The target was a DUF1330 domain-containing protein from Alphaproteobacteria.

Target sequence: MKAIVFFLAFLVAAKLGYQEYLFRIAAQDAMIAAYRDRAAQACQKDSRGVLLGISPLSWSNPASIRLQIGKGGVDVYFWQVDDERWAARYRNPYLLLSAGQRNGSVHCEYDIVNAQASITRM

Starting minibinder: PIISFRDFKRILKRIKKHDPEAYIVKQRLRKKFREQIKEQIEDFKKLVKKIIPYLKKKGASKKIIKKIIRIVKRFFKIMKKAAA

Folding the sequences together gives this model.
Amino acid sequence: MKAIVFFLAFLVAAKLGYQEYLFRIAAQDAMIAAYRDRAAQACQKDSRGVLLGISPLSWSNPASIRLQIGKGGVDVYFWQVDDERWAARYRNPYLLLSAGQRNGSVHCEYDIVNAQASITRM
Amino acid sequence: PIISFRDFKRILKRIKKHDPEAYIVKQRLRKKFREQIKEQIEDFKKLVKKIIPYLKKKGASKKIIKKIIRIVKRFFKIMKKAAA
Repeated sequence: MKAIVFFLAFLVAAKLGYQEYLFRIAAQDAMIAAYRDRAAQACQKDSRGVLLGISPLSWSNPASIRLQIGKGGVDVYFWQVDDERWAARYRNPYLLLSAGQRNGSVHCEYDIVNAQASITRM
Repeated sequence: PIISFRDFKRILKRIKKHDPEAYIVKQRLRKKFREQIKEQIEDFKKLVKKIIPYLKKKGASKKIIKKIIRIVKRFFKIMKKAAA
């Protein structure tokens, strides 16, 4: 009795975990598809790319695009929820476009909420 | 990182309501979420249909079996409500 209950609970948890994983992939793909062109155009307009030696056309065909929730480079702890920058650090959705550079890769962070791009070196 | 459908709904609320792309994404993922809930319910029904005869064969009482069925029915009602 107890062993079969634990086995069934494990199978249910595994199924739920697998479906959550599939949903996260679908959400990422949907957001990337919806905002890819806007992000590329915004990244092309950022002059910092040219200063770092990145062709603006590289953003139209990036090496990778990822959806990220929150961004780095904001000095706010997760318990400081009243800070005006908290959403930018922990909640806002970003598209990260990679220019395909090897060491010292350059990325463009597109803020979907504010429709703004920011180029950073990783 | 994205961790759940609730977190994703919160993210979409941060996007301005005039953005037609956000609306399309929201509806698409709502449909996906509802489909996943329906699949989970069907898979669990199949599992329960296999387990009840096994429990009867092992001598589980009718009271225990009825309690299990009642719990499963409540769980399905909650899942269907969440999918609506």

Nothing here was measured; both the structures and the effects on binding came from computational prediction.

The first round swapped binder Ile2 to Gly, Leu29 to Val and Ile68 to Val, giving a stronger predicted binder that became the baseline. Gly2 traded packing on target Arg24 for a backbone hydrogen bond to target Gln28, and neighboring Ile3 gained a backbone bond to that arginine. Losing the side chain may have let the N-terminal loop settle closer. In helix 2, Val29 still touched target Phe23 and Ala27, while in helix 3, Val68 newly reached target Leu8.

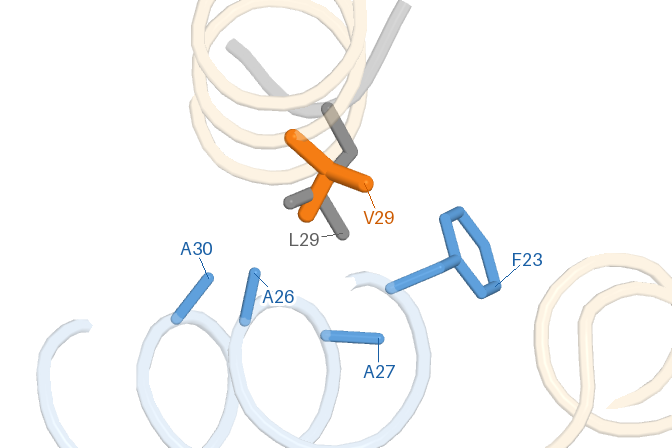
Leu29 to Val near target Phe23 and Ala27, with the old side chain gray, the new one orange and target residues blue. Only one of the repeated predictions is pictured each time, with dashes for its possible hydrogen bonds; the description keeps to bonds found in a majority of the models.

Round two, Arg30 to Met, Ile64 to Glu and Arg74 to Ile, basically left predicted binding where it was, and the baseline stayed. Positions 30 and 74 had no steady target contact before or after, and Glu64 lay against target Met1 as isoleucine had.

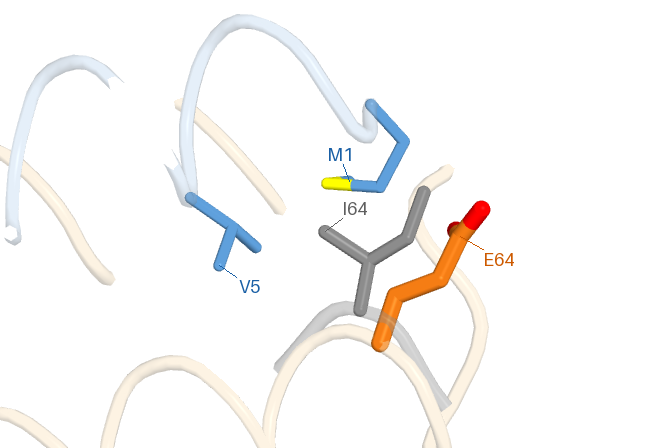
Ile64 to Glu beside target Met1 and Val5.

In round three, Pro1 to Phe, Ile51 to Leu and Phe75 to Gly sharply reduced predicted binding and were discarded. The model could not place this variant reliably. Pro1 and Ile51 had only grazed the target, but Phe75 had rested on its Val12 and Lys15. Glycine removed that ring and may also have destabilized helix 3.

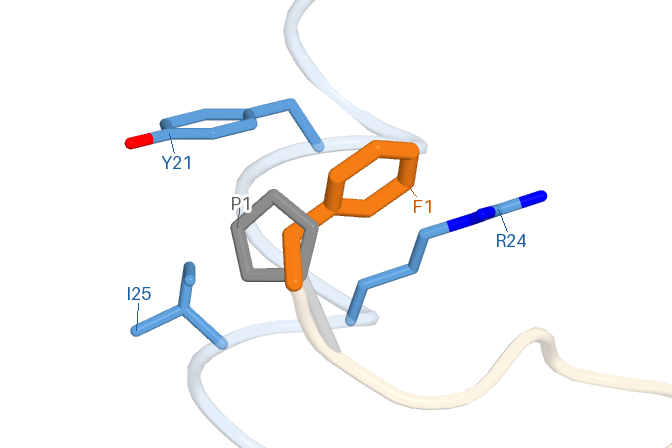
Pro1 to Phe near target Tyr21, Arg24 and Ile25.

Introducing Phe33 to His and Ile64 to Glu in round four greatly raised predicted affinity, making a new baseline. Phe33 had packed on target Gln19 and Phe23; histidine kept a ring against Phe23 and hydrogen-bonded to Gln19. Binder Gln36 and Gln40 also gained hydrogen bonds, to the target's Leu22 backbone and Lys15 respectively. Glu64 still touched target Met1 and had been part of a neutral round, so histidine was the likelier contributor, though it was never tested alone.

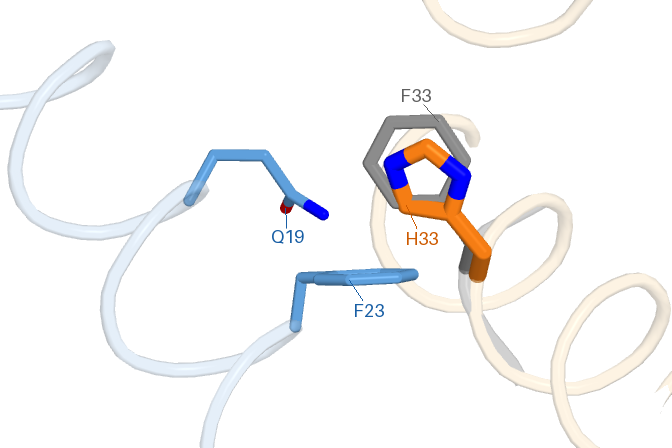
Phe33 to His beside target Gln19 and Phe23.

For predicted binding, round five's Asp7 to Glu, Gln40 to Asp and Phe75 to Leu were detrimental and were not kept. Gln40 had hydrogen-bonded to target Lys15 and Gln19, whereas the shorter aspartate bonded only to Gln19. Leu75 shifted from target Lys15 and Leu16 toward Leu8 and Ala9. Position 7 made no steady contact either way.

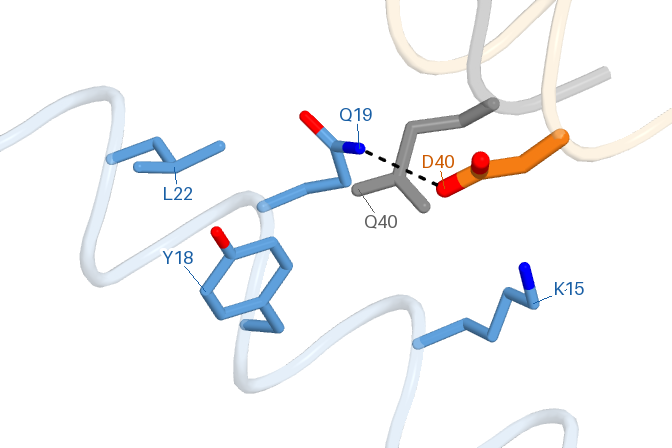
Gln40 to Asp near target Lys15 and Gln19.

Round six's variant, with Gly2 to Leu, Arg14 to Trp and Glu64 to Gln, was dropped as a poorer predicted binder. Leu2 packed on target Tyr21, Arg24 and Ile25 but lost the backbone bond to Gln28. In helix 1, Trp14 left target Arg91 and Asn92 for Ile112 and Val113, while Gln64 stayed on target Met1. The new hydrophobic contacts apparently did not repay the lost hydrogen bonds.

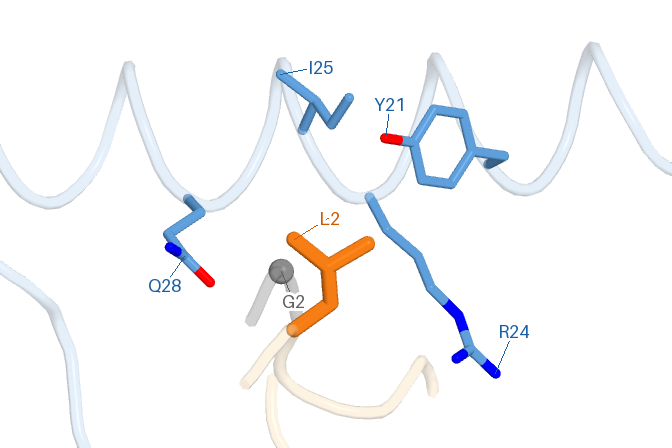
Gly2 to Leu among target Tyr21, Arg24, Ile25 and Gln28.

With Ser4 to Glu and Tyr54 to Ile, round seven produced a much weaker predicted binder, which was set aside. Glu4 formed a salt bridge with target Arg24, which serine had only brushed, and position 54 had no steady contact in either form. Binder His33 and Gln36, however, lost their bonds to target Gln19 and Leu22, suggesting a shift along the interface.

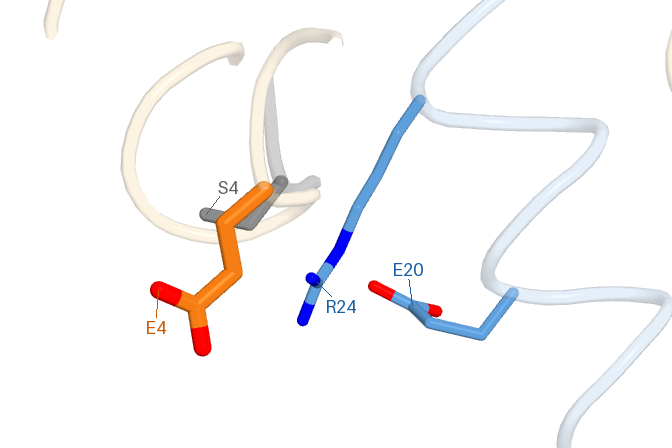
Ser4 to Glu near target Glu20 and Arg24.

Round eight, Ile3 to Met and Gln40 to Asp, pushed predicted binding far downward and was rejected. Ile3 had nestled against target Ala27, Leu67 and Ile69, and methionine lost Ile69. Asp40 made a salt bridge with target Lys15, but binder His33 and Gln36 both let go of target Gln19. The charge pair seemed a poor substitute for that network.

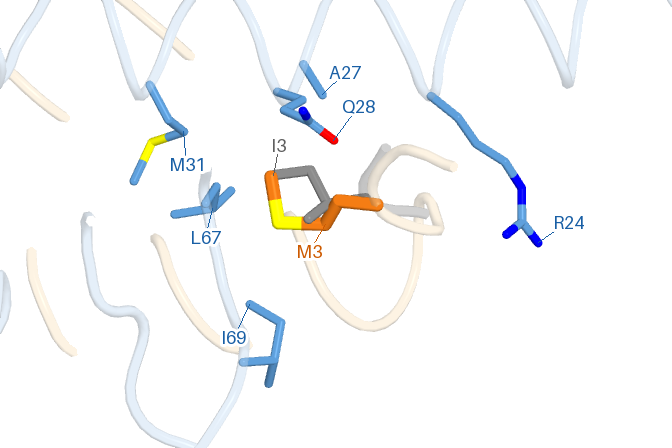
Ile3 to Met among target Ala27, Leu67 and Ile69.

In round nine, Ile3 to Val, Arg14 to Lys and Phe75 to Val cut predicted binding severely, so the baseline held. Val3 lost target Ala27 and Ile69, Lys14 kept the bond to target Asn92 but no longer lay on Arg91, and Val75 retained only target Val12. Each side chain was smaller, and together they probably left the interface underfilled.

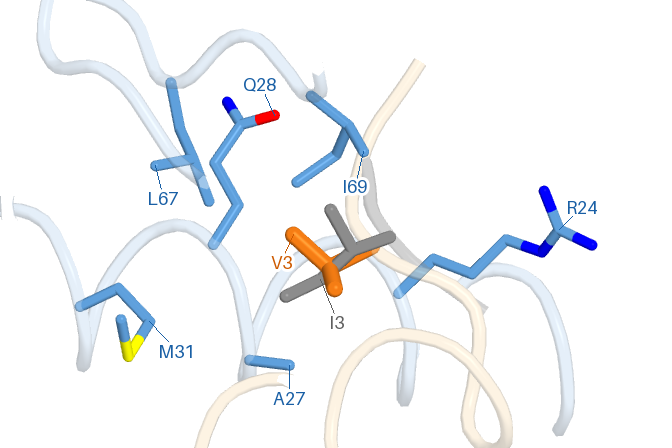
Ile3 to Val near target Ala27, Gln28, Leu67 and Ile69.

Introducing Arg14 to Ala, His33 to Leu and Glu64 to Ile in round ten lowered predicted affinity, and none was retained. Ala14 was too short to reach target Arg91 or Asn92. Leu33 still packed on target Phe23 but had no polar group for Gln19, which fitted the reading of round four. Ile64 kept the contact with target Met1.

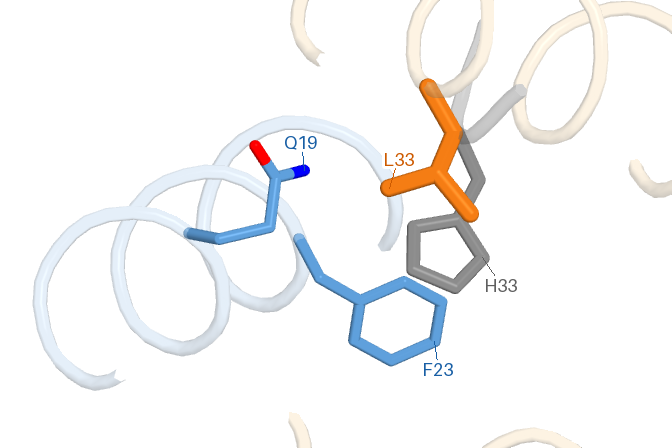
His33 to Leu beside target Gln19 and Phe23.

Round eleven's Arg14 to Glu, Glu21 to Val and Gln36 to Ile were unfavorable for predicted binding and went no further. Glu14 formed a salt bridge with target Arg91 but gave up Asn92. Val21 added target Arg38 to its contacts with Ala34 and Tyr35. Ile36 could pack on target Gln19 and Leu22, but its hydrocarbon side chain could not replace glutamine's hydrogen bonds to them.

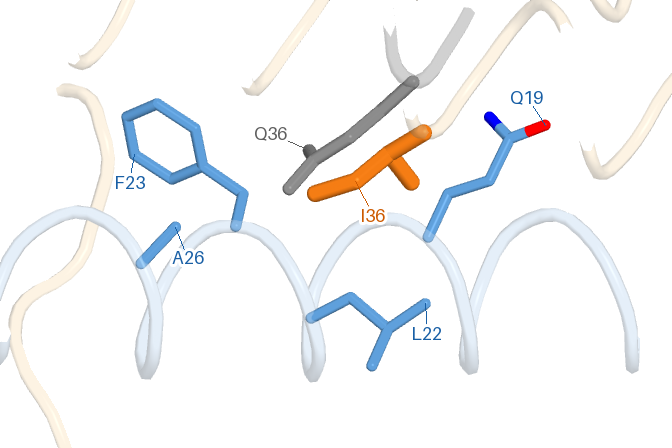
Gln36 to Ile near target Gln19 and Leu22.

Round twelve's variant, with Gln36 to Ile, Gln40 to Asp and Ile71 to Ala, was dropped, its predicted binding far worse. Neither position 36 nor 40 now hydrogen-bonded to target Gln19, although Asp40 paired with target Lys15. Ala71 touched target Val5 instead of Leu8, which binder Val68 also lost. Both polar and hydrophobic anchors seemed to have loosened.

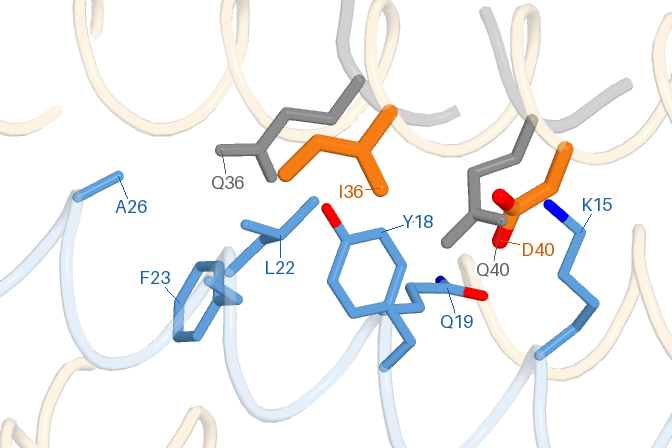
Gln40 to Asp and Gln36 to Ile along target Lys15, Gln19 and Leu22.

Ile15 to Val and Ile37 to Tyr, in round thirteen, made a much weaker predicted binder and were not adopted. The shortened loop residue at 15 now only skimmed target Ile112, while Tyr37 packed on target Gln19 as isoleucine had. Binder Phe8 also came off target Phe23 and Ala27, so small local changes may have spread.

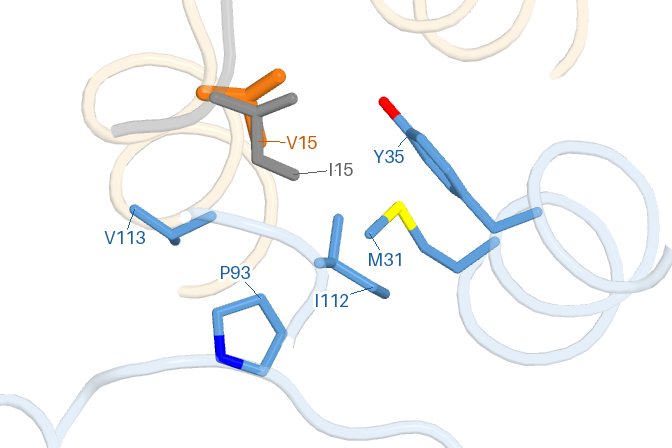
Ile15 to Val near target Tyr35 and Ile112.

Round fourteen, Gly2 to Ser, Ile3 to Trp and Leu55 to Ile, moved predicted binding downward, leaving the baseline in place. Trp3 kept isoleucine's partners and added target Arg24 and Gln28. But Ser2 lost the backbone bond to that glutamine, and Ile55 held target Ile4 while releasing Met1. The larger ring may have displaced the loop.

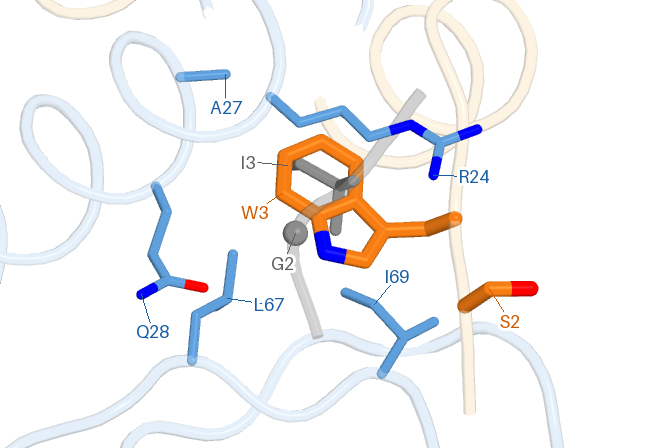
Ile3 to Trp and Gly2 to Ser near target Arg24, Gln28 and Ile69, with the old binder laid onto the new pose.

In round fifteen, Ile3 to Gln and Ile15 to Phe greatly reduced predicted binding and were discarded. No dependable complex emerged. Plausibly, polar glutamine suited the greasy patch of target Ala27, Leu67 and Ile69 poorly, or phenylalanine crowded target Ile112.

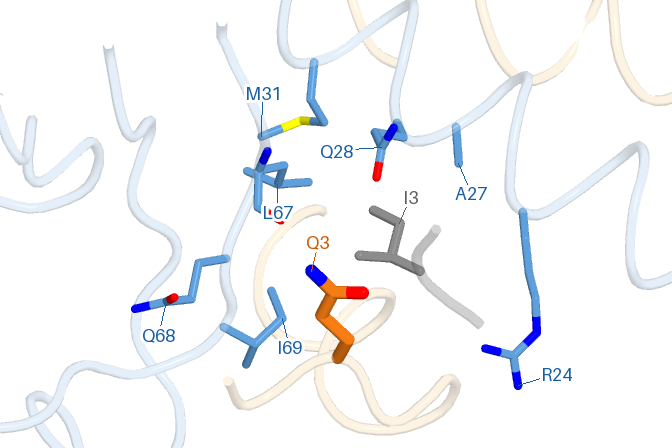
Ile3 to Gln near target Ala27, Leu67 and Ile69, with the variant laid onto the earlier pose.

Introducing Phe8 to Tyr, Arg10 to Glu and Leu55 to Asn in round sixteen lowered predicted affinity steeply, and they were rejected. The binding mode was again uncertain. Phe8 had packed on target Phe23, Ala27 and Met31, and Leu55 on target Met1 and Ile4, so both swaps added polarity at hydrophobic contacts. Any benefit from removing Arg10's positive charge beside target Arg91 was hidden.

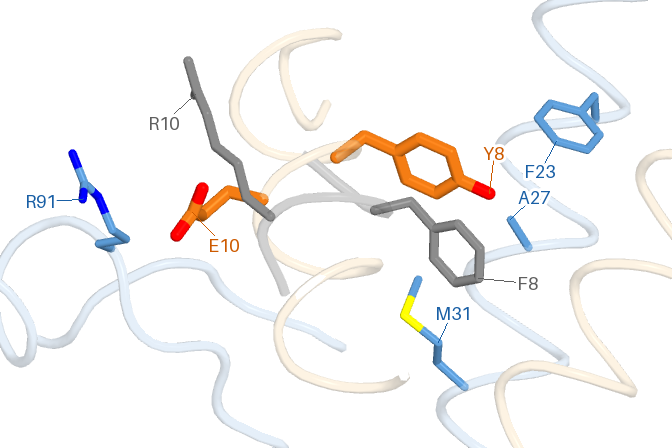
Phe8 to Tyr and Arg10 to Glu near target Phe23, Ala27, Met31 and Arg91.

For predicted binding, round seventeen's Ser4 to Ala, Gln40 to Leu and Asp43 to Glu were strongly detrimental and were left behind. Ala4, like serine, hardly met the target. The longer Glu43 reached a salt bridge with target Lys15, but Leu40, packed on target Lys15 and Leu16, forfeited glutamine's hydrogen bonds, probably the greater cost.

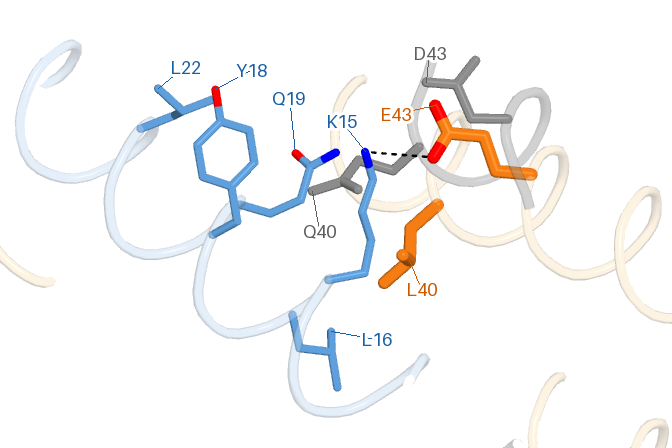
Gln40 to Leu and Asp43 to Glu near target Lys15, Leu16 and Gln19.

Round eighteen's variant, with Asp7 to Glu, Glu21 to Ala and Lys67 to Glu, was a keeper, predicted to bind better. Ala21 stayed on target Tyr35 but lost Ala34. Glu7 still had no steady partner, and Glu67 brushed target Val5, where lysine had made no lasting contact. These contacts did not explain the gain.

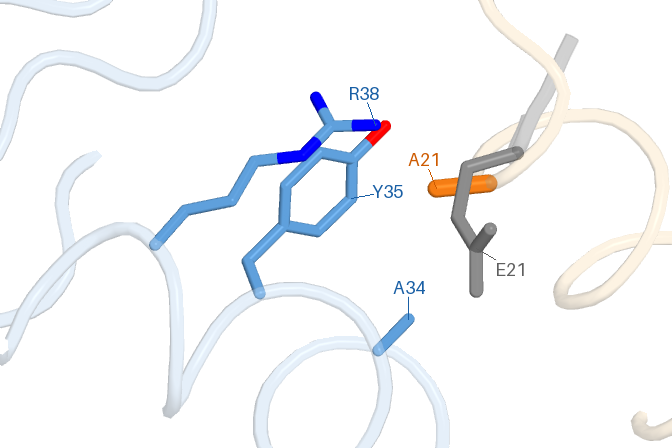
Glu21 to Ala near target Ala34, Tyr35 and Arg38.

That variant, carrying the swaps from rounds one, four and eighteen, was the best overall, with a confidently modelled interface and far better predicted binding than the start.

Final sequence: PGISFREFKRILKRIKKHDPAAYIVKQRVRKKHREQIKEQIEDFKKLVKKIIPYLKKKGASKKEIKEVIRIVKRFFKIMKKAAA

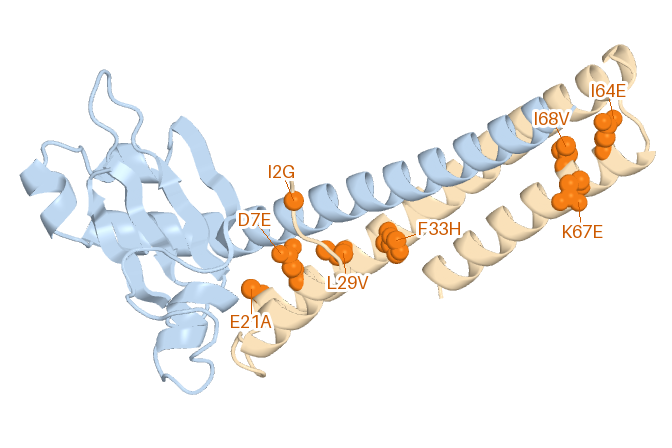
The final complex, with the target pale blue, the binder pale orange and side chains that differ from the start as orange spheres.

Since swaps always came in groups, the lessons for single positions were inferences. The predictions favored a binder that followed the target's long N-terminal helix with well-fitted hydrophobic side chains: Ile3 against target Ala27, Leu67 and Ile69; Phe8 and Val29 against target Phe23 and Ala27; Val68 and Ile71 against target Leu8; and Phe75 against target Val12 and Leu16. Around target Gln19 they favored neutral hydrogen-bonding groups, namely His33, Gln36 and Gln40. At the edges they favored glycine at position 2, a long arginine at 14 reaching target Asn92, and isoleucine at 15 against target Ile112.

The predictions went against variants that shrank Phe75, resized Ile3 or Ile15, added polarity at hydrophobic contacts, or made the partners of target Gln19 greasy. New salt bridges to target Lys15, Arg24 or Arg91 never rescued a design that had lost hydrogen bonds elsewhere.